# Designing a minibinder for a PRC-barrel protein

The target is a PRC-barrel domain-containing protein from a Euryarchaeota archaeon.

Target sequence: MRELQRRWRNTIRIDEKLYAPDELRDRAVLDNDGADIGNVIGLVKLKRTYKGLVIRPHFRMKTKYNLPETIIVPVGQLSRTTARLDEIILKCSAKRLTTLPSYLKLNSNDVSFDDE

Starting binder sequence: MKKTFKFQIYNFETKENITIVITQEDGKLYQKYTNEKGETITSTRPASPEELEGNDEFFEALLEDDQ

All structures and binding outcomes here come from computational prediction, not from measurement.

## The binder's tail, first strand and helix

The first mutant, D66E/Q67M, alters the binder's last two residues, neither of which holds a steady contact with the target. If these changes are made, predicted binding is likely to be comparable. The binder settles a little differently, but the new side chains also find no partner, so the starting sequence remains the best design so far.

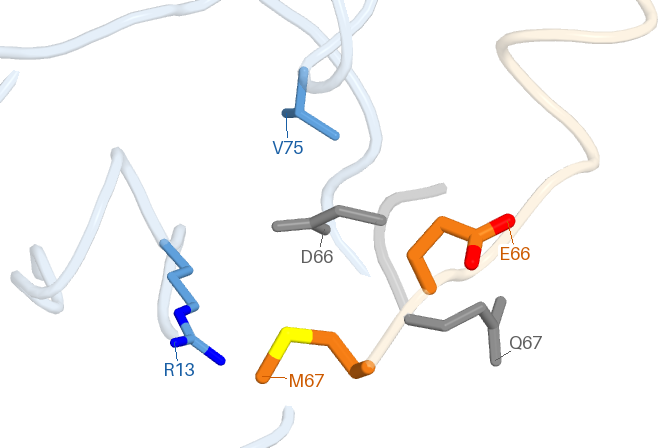
D66E/Q67M with target R13 and V75, showing old side chains in gray, new ones in orange and target residues in blue. The close-ups each come from a single predicted structure, whose polar contacts are dashed; the text goes by what most predictions agree on, which may be fewer bonds.

Next we examine I9L/F58W. Binder I9, in the first strand, touches target V44 and V54, while F58, in the helix, lies against target I72, P101, S102 and L104. Predicted binding is diminished. L9 loses target V44, and W58 trades target I72 and S102 for P74, Q77 and L100 as the binder moves. Tryptophan may be too bulky, though either change could be responsible.

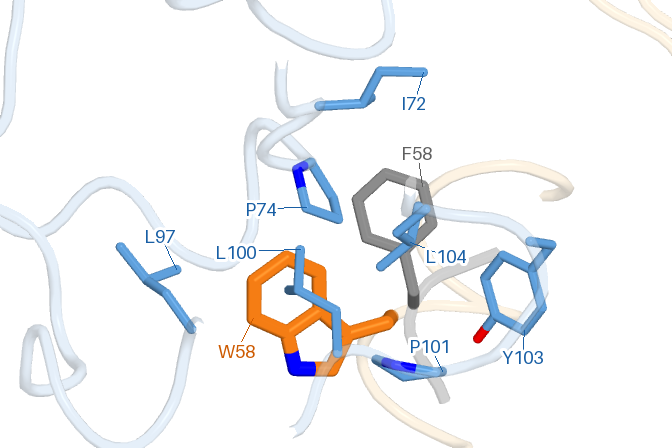
F58W with target I72, P74, P101 and L104, the old binder overlaid on the new pose.

K6F/F58I alters the same helix position along with binder K6, which only grazes target L46. This mutant shows reduced binding in the model. F6 gains nothing, I58 retains only target L104, and the binder shifts. Isoleucine branches close to the backbone and probably cannot reach as far across the hydrophobic patch as phenylalanine.

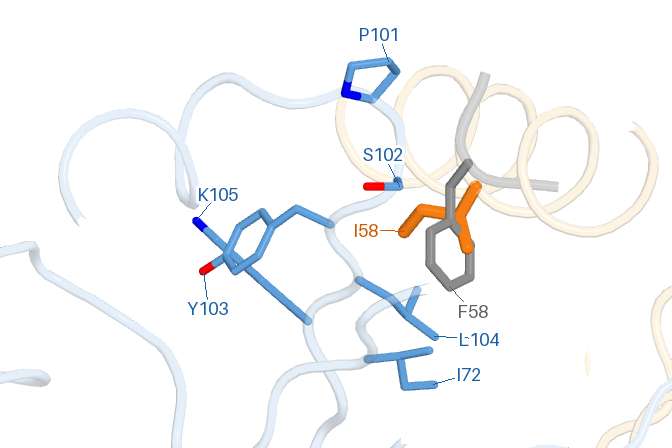
F58I with target I72, P101, S102 and L104.

## The loop after the first strand, and the fourth strand

In E13K/I41S, binder E13 is a loop residue that brushes target R25, and binder I41, in the fourth strand, rests against target V111 and F113. The predicted outcome is a gain in binding. K13 lies near target D114 and D115, S41 hydrogen-bonds to target D110, and binder Y33 and A61 pick up contacts with target D110 and P74, respectively. A positive charge and a hydroxyl both plausibly suit this acidic stretch. With both changes carried forward, this becomes the best design so far.

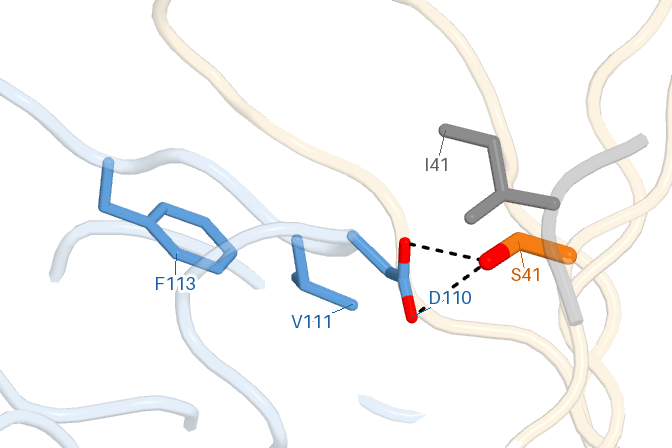
I41S with target D110, V111 and F113.

Now evaluate S43Y/L63V. Binder S43 has no steady partner, and L63, in the helix, contacts target L46. This mutant is predicted to bind about as strongly as the best design so far and is not kept. Y43 reaches target N107 and hydrogen-bonds to D110, while V63 nearly loses target L46. The gain and loss may cancel, or neither may matter much.

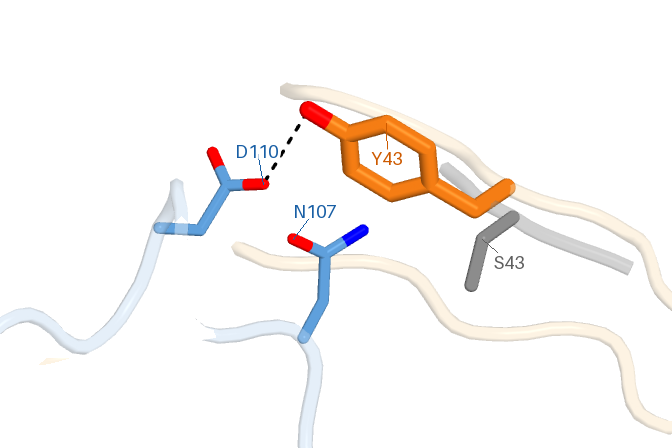
S43Y with target N107 and D110.

## The paired strand and the hydrophobic patch

Y10F/F58M alters binder Y10, whose backbone pairs with target L43, and F58, which now touches target I72, P74, S102 and L104. The predicted effect on binding is neutral. F10 preserves the strand pairing, which needs no side-chain hydroxyl. M58 contacts target I72, P101 and S102, suggesting that a long, flexible nonpolar chain can stand in for the ring.

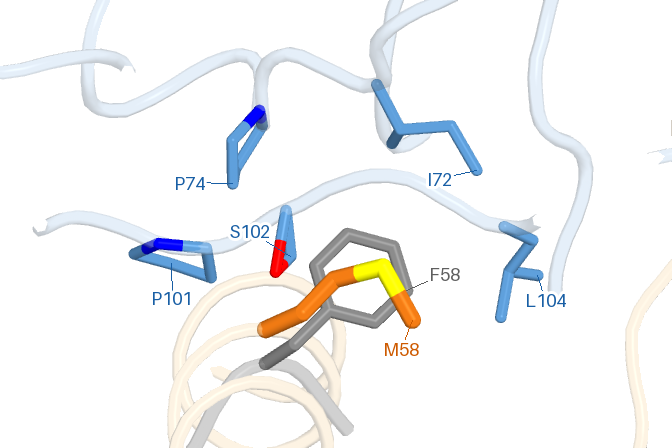
F58M with target I72, P74, P101, S102 and L104.

Consider F7M/E64D. Binder F7 sits among target V44, I72 and L104, whereas E64 only skims target K51. If these changes are made, binding is expected to be poorer. M7 keeps target V44 and I72 but exchanges L104 for L46, D64 has no partner, and binder L62 loses target V44. Since E64 contributes so little contact, the missing ring is the likelier cause.

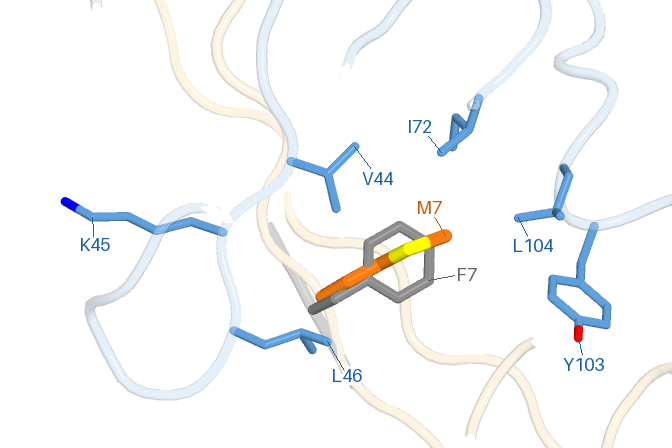
F7M with target V44, L46, I72 and L104.

K13E/F58M removes the binder's lysine near target D114 and D115 and again replaces the ring beside target I72, P74, S102 and L104. Predicted binding is essentially unaffected. E13 returns to the edge of target R25, and M58 meets target I72, P74 and L100 in an altered pose. With methionine already seen to be tolerated, this hints that the earlier gain owes more to I41S than to E13K.

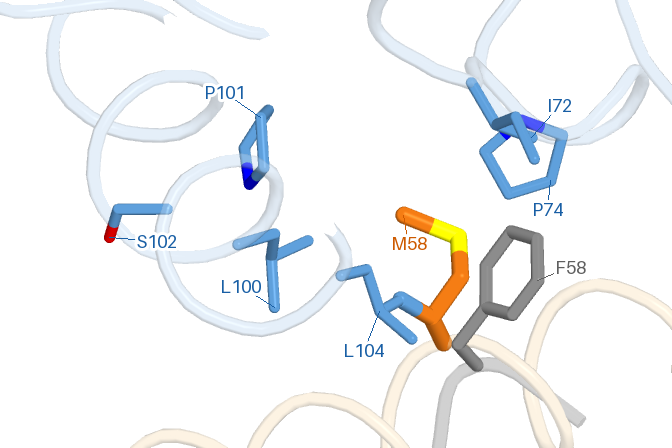
F58M with target I72, P74, L100 and L104.

In I9Y/K13I, binder I9 now contacts target V54 and L106, and K13 has its faint contact with target D114 and D115. This mutant shows greatly reduced binding in the model. Y9 touches target V54 and V111, I13 just reaches target R25, and the binder moves, separating F7 from target L104. As position 13 tolerates a charge reversal, the likelier explanation is that tyrosine crowds a site suited to isoleucine.

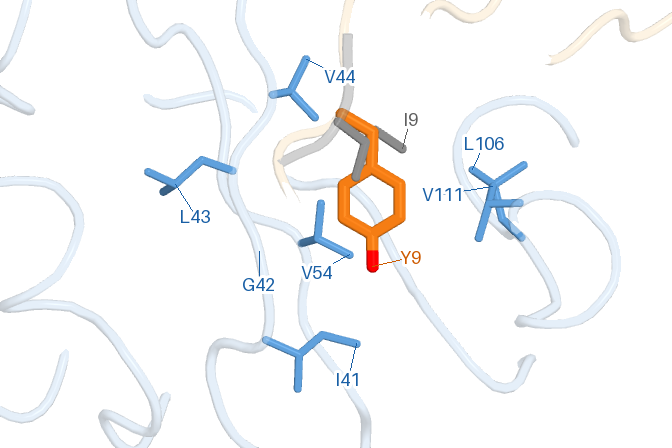
I9Y with target V44, V54, L106 and V111.

F7A/F58V shrinks two binder rings that share target I72 and L104, with F7 also touching target V44 and F58 touching P74 and S102. The predicted outcome is a loss of binding. A7 only brushes target V44, K45 and L46, V58 hardly reaches target P74, and the binder repositions. Both side chains appear too short to cover the patch, though their separate costs are unknown.

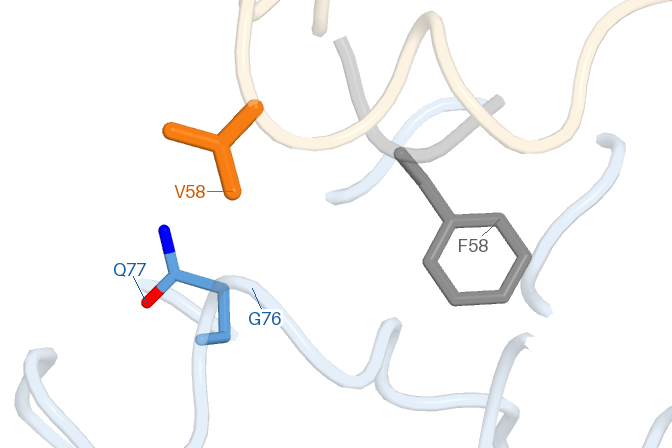
F58V with target G76 and Q77, the old binder overlaid on the new pose.

Next comes F7T/Q67F. Binder F7 contacts target V44, I72 and L104, and in the best design so far Q67 leans against target W8. This mutant is predicted to bind far more weakly. T7 retains only target V44, F67 has no steady partner, and the displaced binder loses the contact between its F58 and target I72. A small polar residue probably suits these nonpolar surroundings badly.

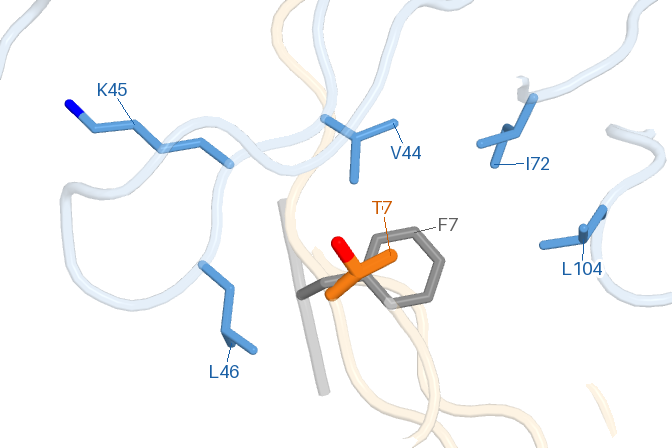
F7T with target V44, I72 and L104.

## The end of the first strand, and the third strand

N11Q/E64R alters binder N11, which touches target F113 and hydrogen-bonds to the backbone of S112, and E64, at the fringe of target K51. The predicted effect is neutral. Q11 gives up both contacts and grazes target I41 and G42, while R64 touches nothing steadily. Binder Y10 gains a hydrogen bond to target D22, which may compensate.

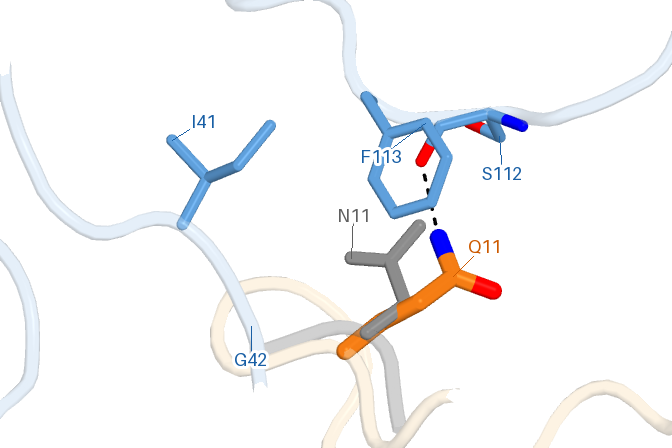
N11Q with target I41, G42, S112 and F113.

In F12L/D66L, binder F12 nestles among target P21, L24, R25 and V40 through L43, with a backbone hydrogen bond to target I41, while D66 is free. If these changes are made, predicted binding is likely to be comparable. L12 loses target L24 and V40 but keeps the rest, L66 stays free, and binder K15 gains a salt bridge to target D22. Leucine apparently fills enough of the pocket.

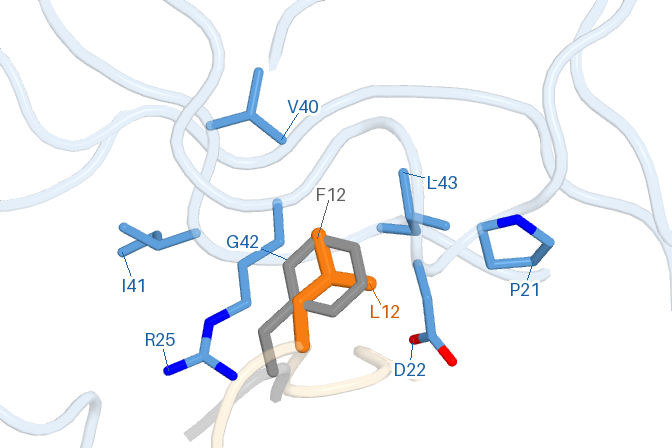
F12L with target P21, R25, V40, I41 and L43.

Here we examine Y33L/E57F. Binder Y33, in the third strand, lies against target D110 and V111 and hydrogen-bonds to the backbone of N107, while E57 touches target P101. Predicted binding is about the same. L33 and F57 keep the side-chain contacts, but the hydrogen bond goes. Neither site seems particular about which side chain covers it.

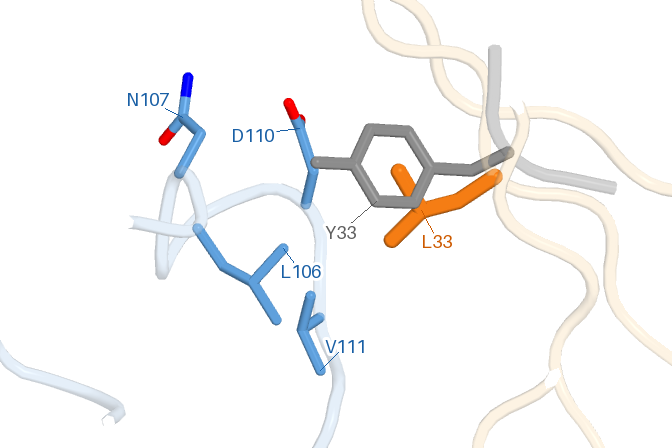
Y33L with target N107, D110 and V111.

## The helix and its neighbors

F58I/D65L replaces the binder's ring against target I72, P74, S102 and L104, along with D65, now only loosely touching target K51. This mutant shows reduced binding in the model. L65 rests against target K51, but I58 has no steady contact, and binder F7 loses target L104 as the pose changes. Two unfavorable isoleucine mutants with different companion changes point to position 58 as the cause.

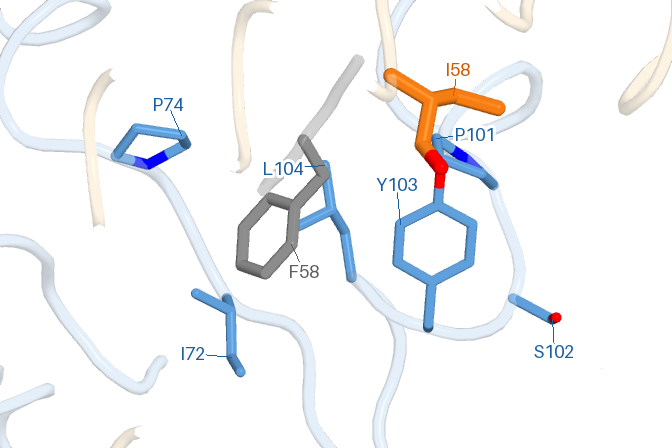
F58I with target I72, P74, S102 and L104.

Y33F/E64A removes the binder hydroxyl that bonds to the backbone of target N107 and trims the glutamate near target K51. The predicted outcome is no real change in binding. F33 still covers target D110 and V111, and A64 stays at the margin of target K51. Both the hydrogen bond and the negative charge look dispensable.

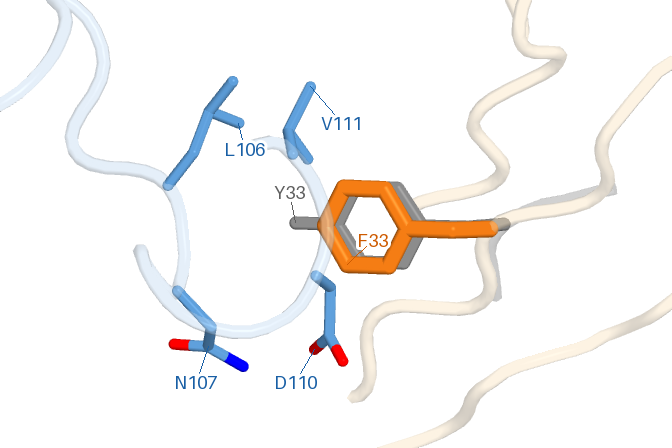
Y33F with target N107, D110 and V111.

Now evaluate Q31R/L62G. Binder Q31 lightly touches target K105 and N107, and L62, in the helix, contacts target V44 and K51. This mutant is predicted to bind more weakly than the best design so far. R31 gains hydrogen bonds to target S102 and a salt bridge to D110. However, G62 loses target V44, and in the shifted binder F7 loses target L104 and F58 loses target I72. Glycine removes a hydrophobic side chain and may loosen the helix, though arginine could also pull the binder out of place.

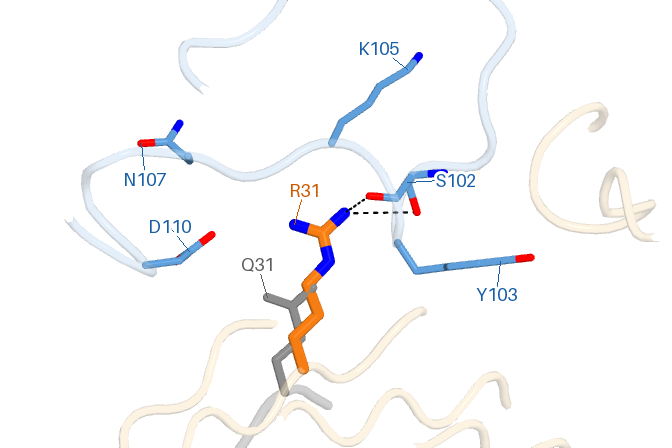
Q31R with target S102, K105, N107 and D110.

F7Q/Q67M again replaces binder F7, set among target V44, I72 and L104, and Q67, beside target W8. The predicted effect is strongly detrimental. Q7 keeps only target V44, M67 has no partner, and the binder moves much as it does with threonine at position 7. Q67M was tolerated in the starting design, although Q67 had no contact to lose there, so the polar residue at 7 is the main suspect.

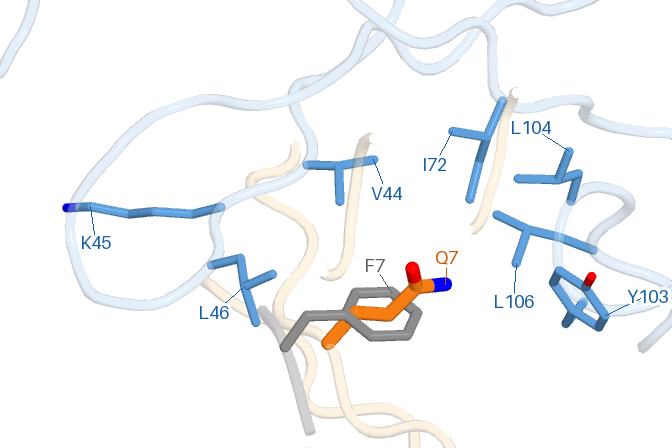
F7Q with target V44, I72, L104 and L106.

F58L/D65A alters binder F58, against target I72, P74, S102 and L104, and D65, at the edge of target K51. If these changes are made, binding is expected to be better. L58 covers target I72, P74, P101 and L104, and A65 lies against target K51 and forms a backbone hydrogen bond with it. Binder F59 also gains target L104, and S43 bonds to target N107. Leucine branches farther from the backbone than isoleucine and favors helices, which may explain its fit, but neither change is tested alone. Both are carried forward.

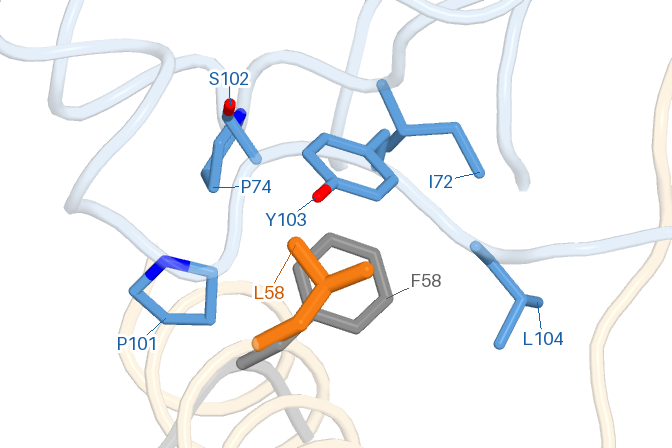
F58L with target I72, P74, P101 and L104.

## The interface as a whole

The best design overall carries E13K/I41S/F58L/D65A. It is predicted to bind far better than the starting design, and its interface is modelled with confidence.

Final binder sequence: MKKTFKFQIYNFKTKENITIVITQEDGKLYQKYTNEKGETSTSTRPASPEELEGNDELFEALLEADQ

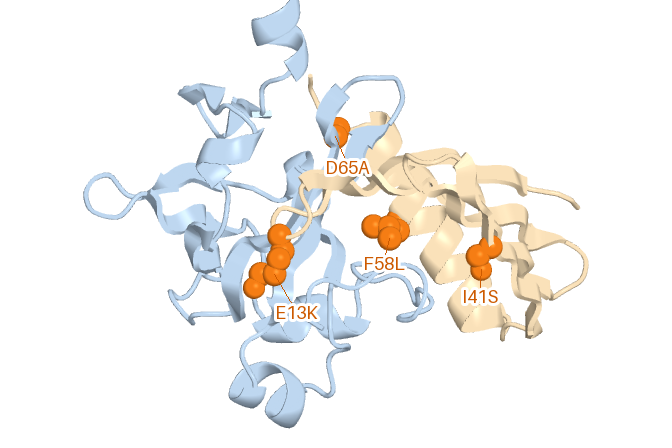
The final complex, with the target in pale blue, the binder in pale orange and side chains that differ from the start as orange spheres.

The predictions favor a binder that pairs its backbone at positions 8, 10 and 12 with target K45, L43 and I41, and covers the hydrophobic patch formed by target V44, I72, P74 and L104. Binder position 7 does best with phenylalanine: every mutant replacing it fares worse, and those with polar residues fare worst. Position 58 favors leucine, with phenylalanine and methionine also workable. Isoleucine at 9 and leucine at 62 are worth keeping, and position 12 accepts phenylalanine or leucine.

Around this core, the predictions favor serine at binder position 41 facing target D110, and alanine at 65 beside target K51. Lysine at 13 forms a salt bridge with target D115 in the final model but appears optional. Positions 33, 57, 64 and 66 tolerate variety.

The changes to avoid, each inferred from paired changes, are small or polar residues at binder position 7, tyrosine at 9, isoleucine, valine or tryptophan at 58, and glycine at 62. In these models, new polar contacts at the rim do not make up for a disturbed hydrophobic core.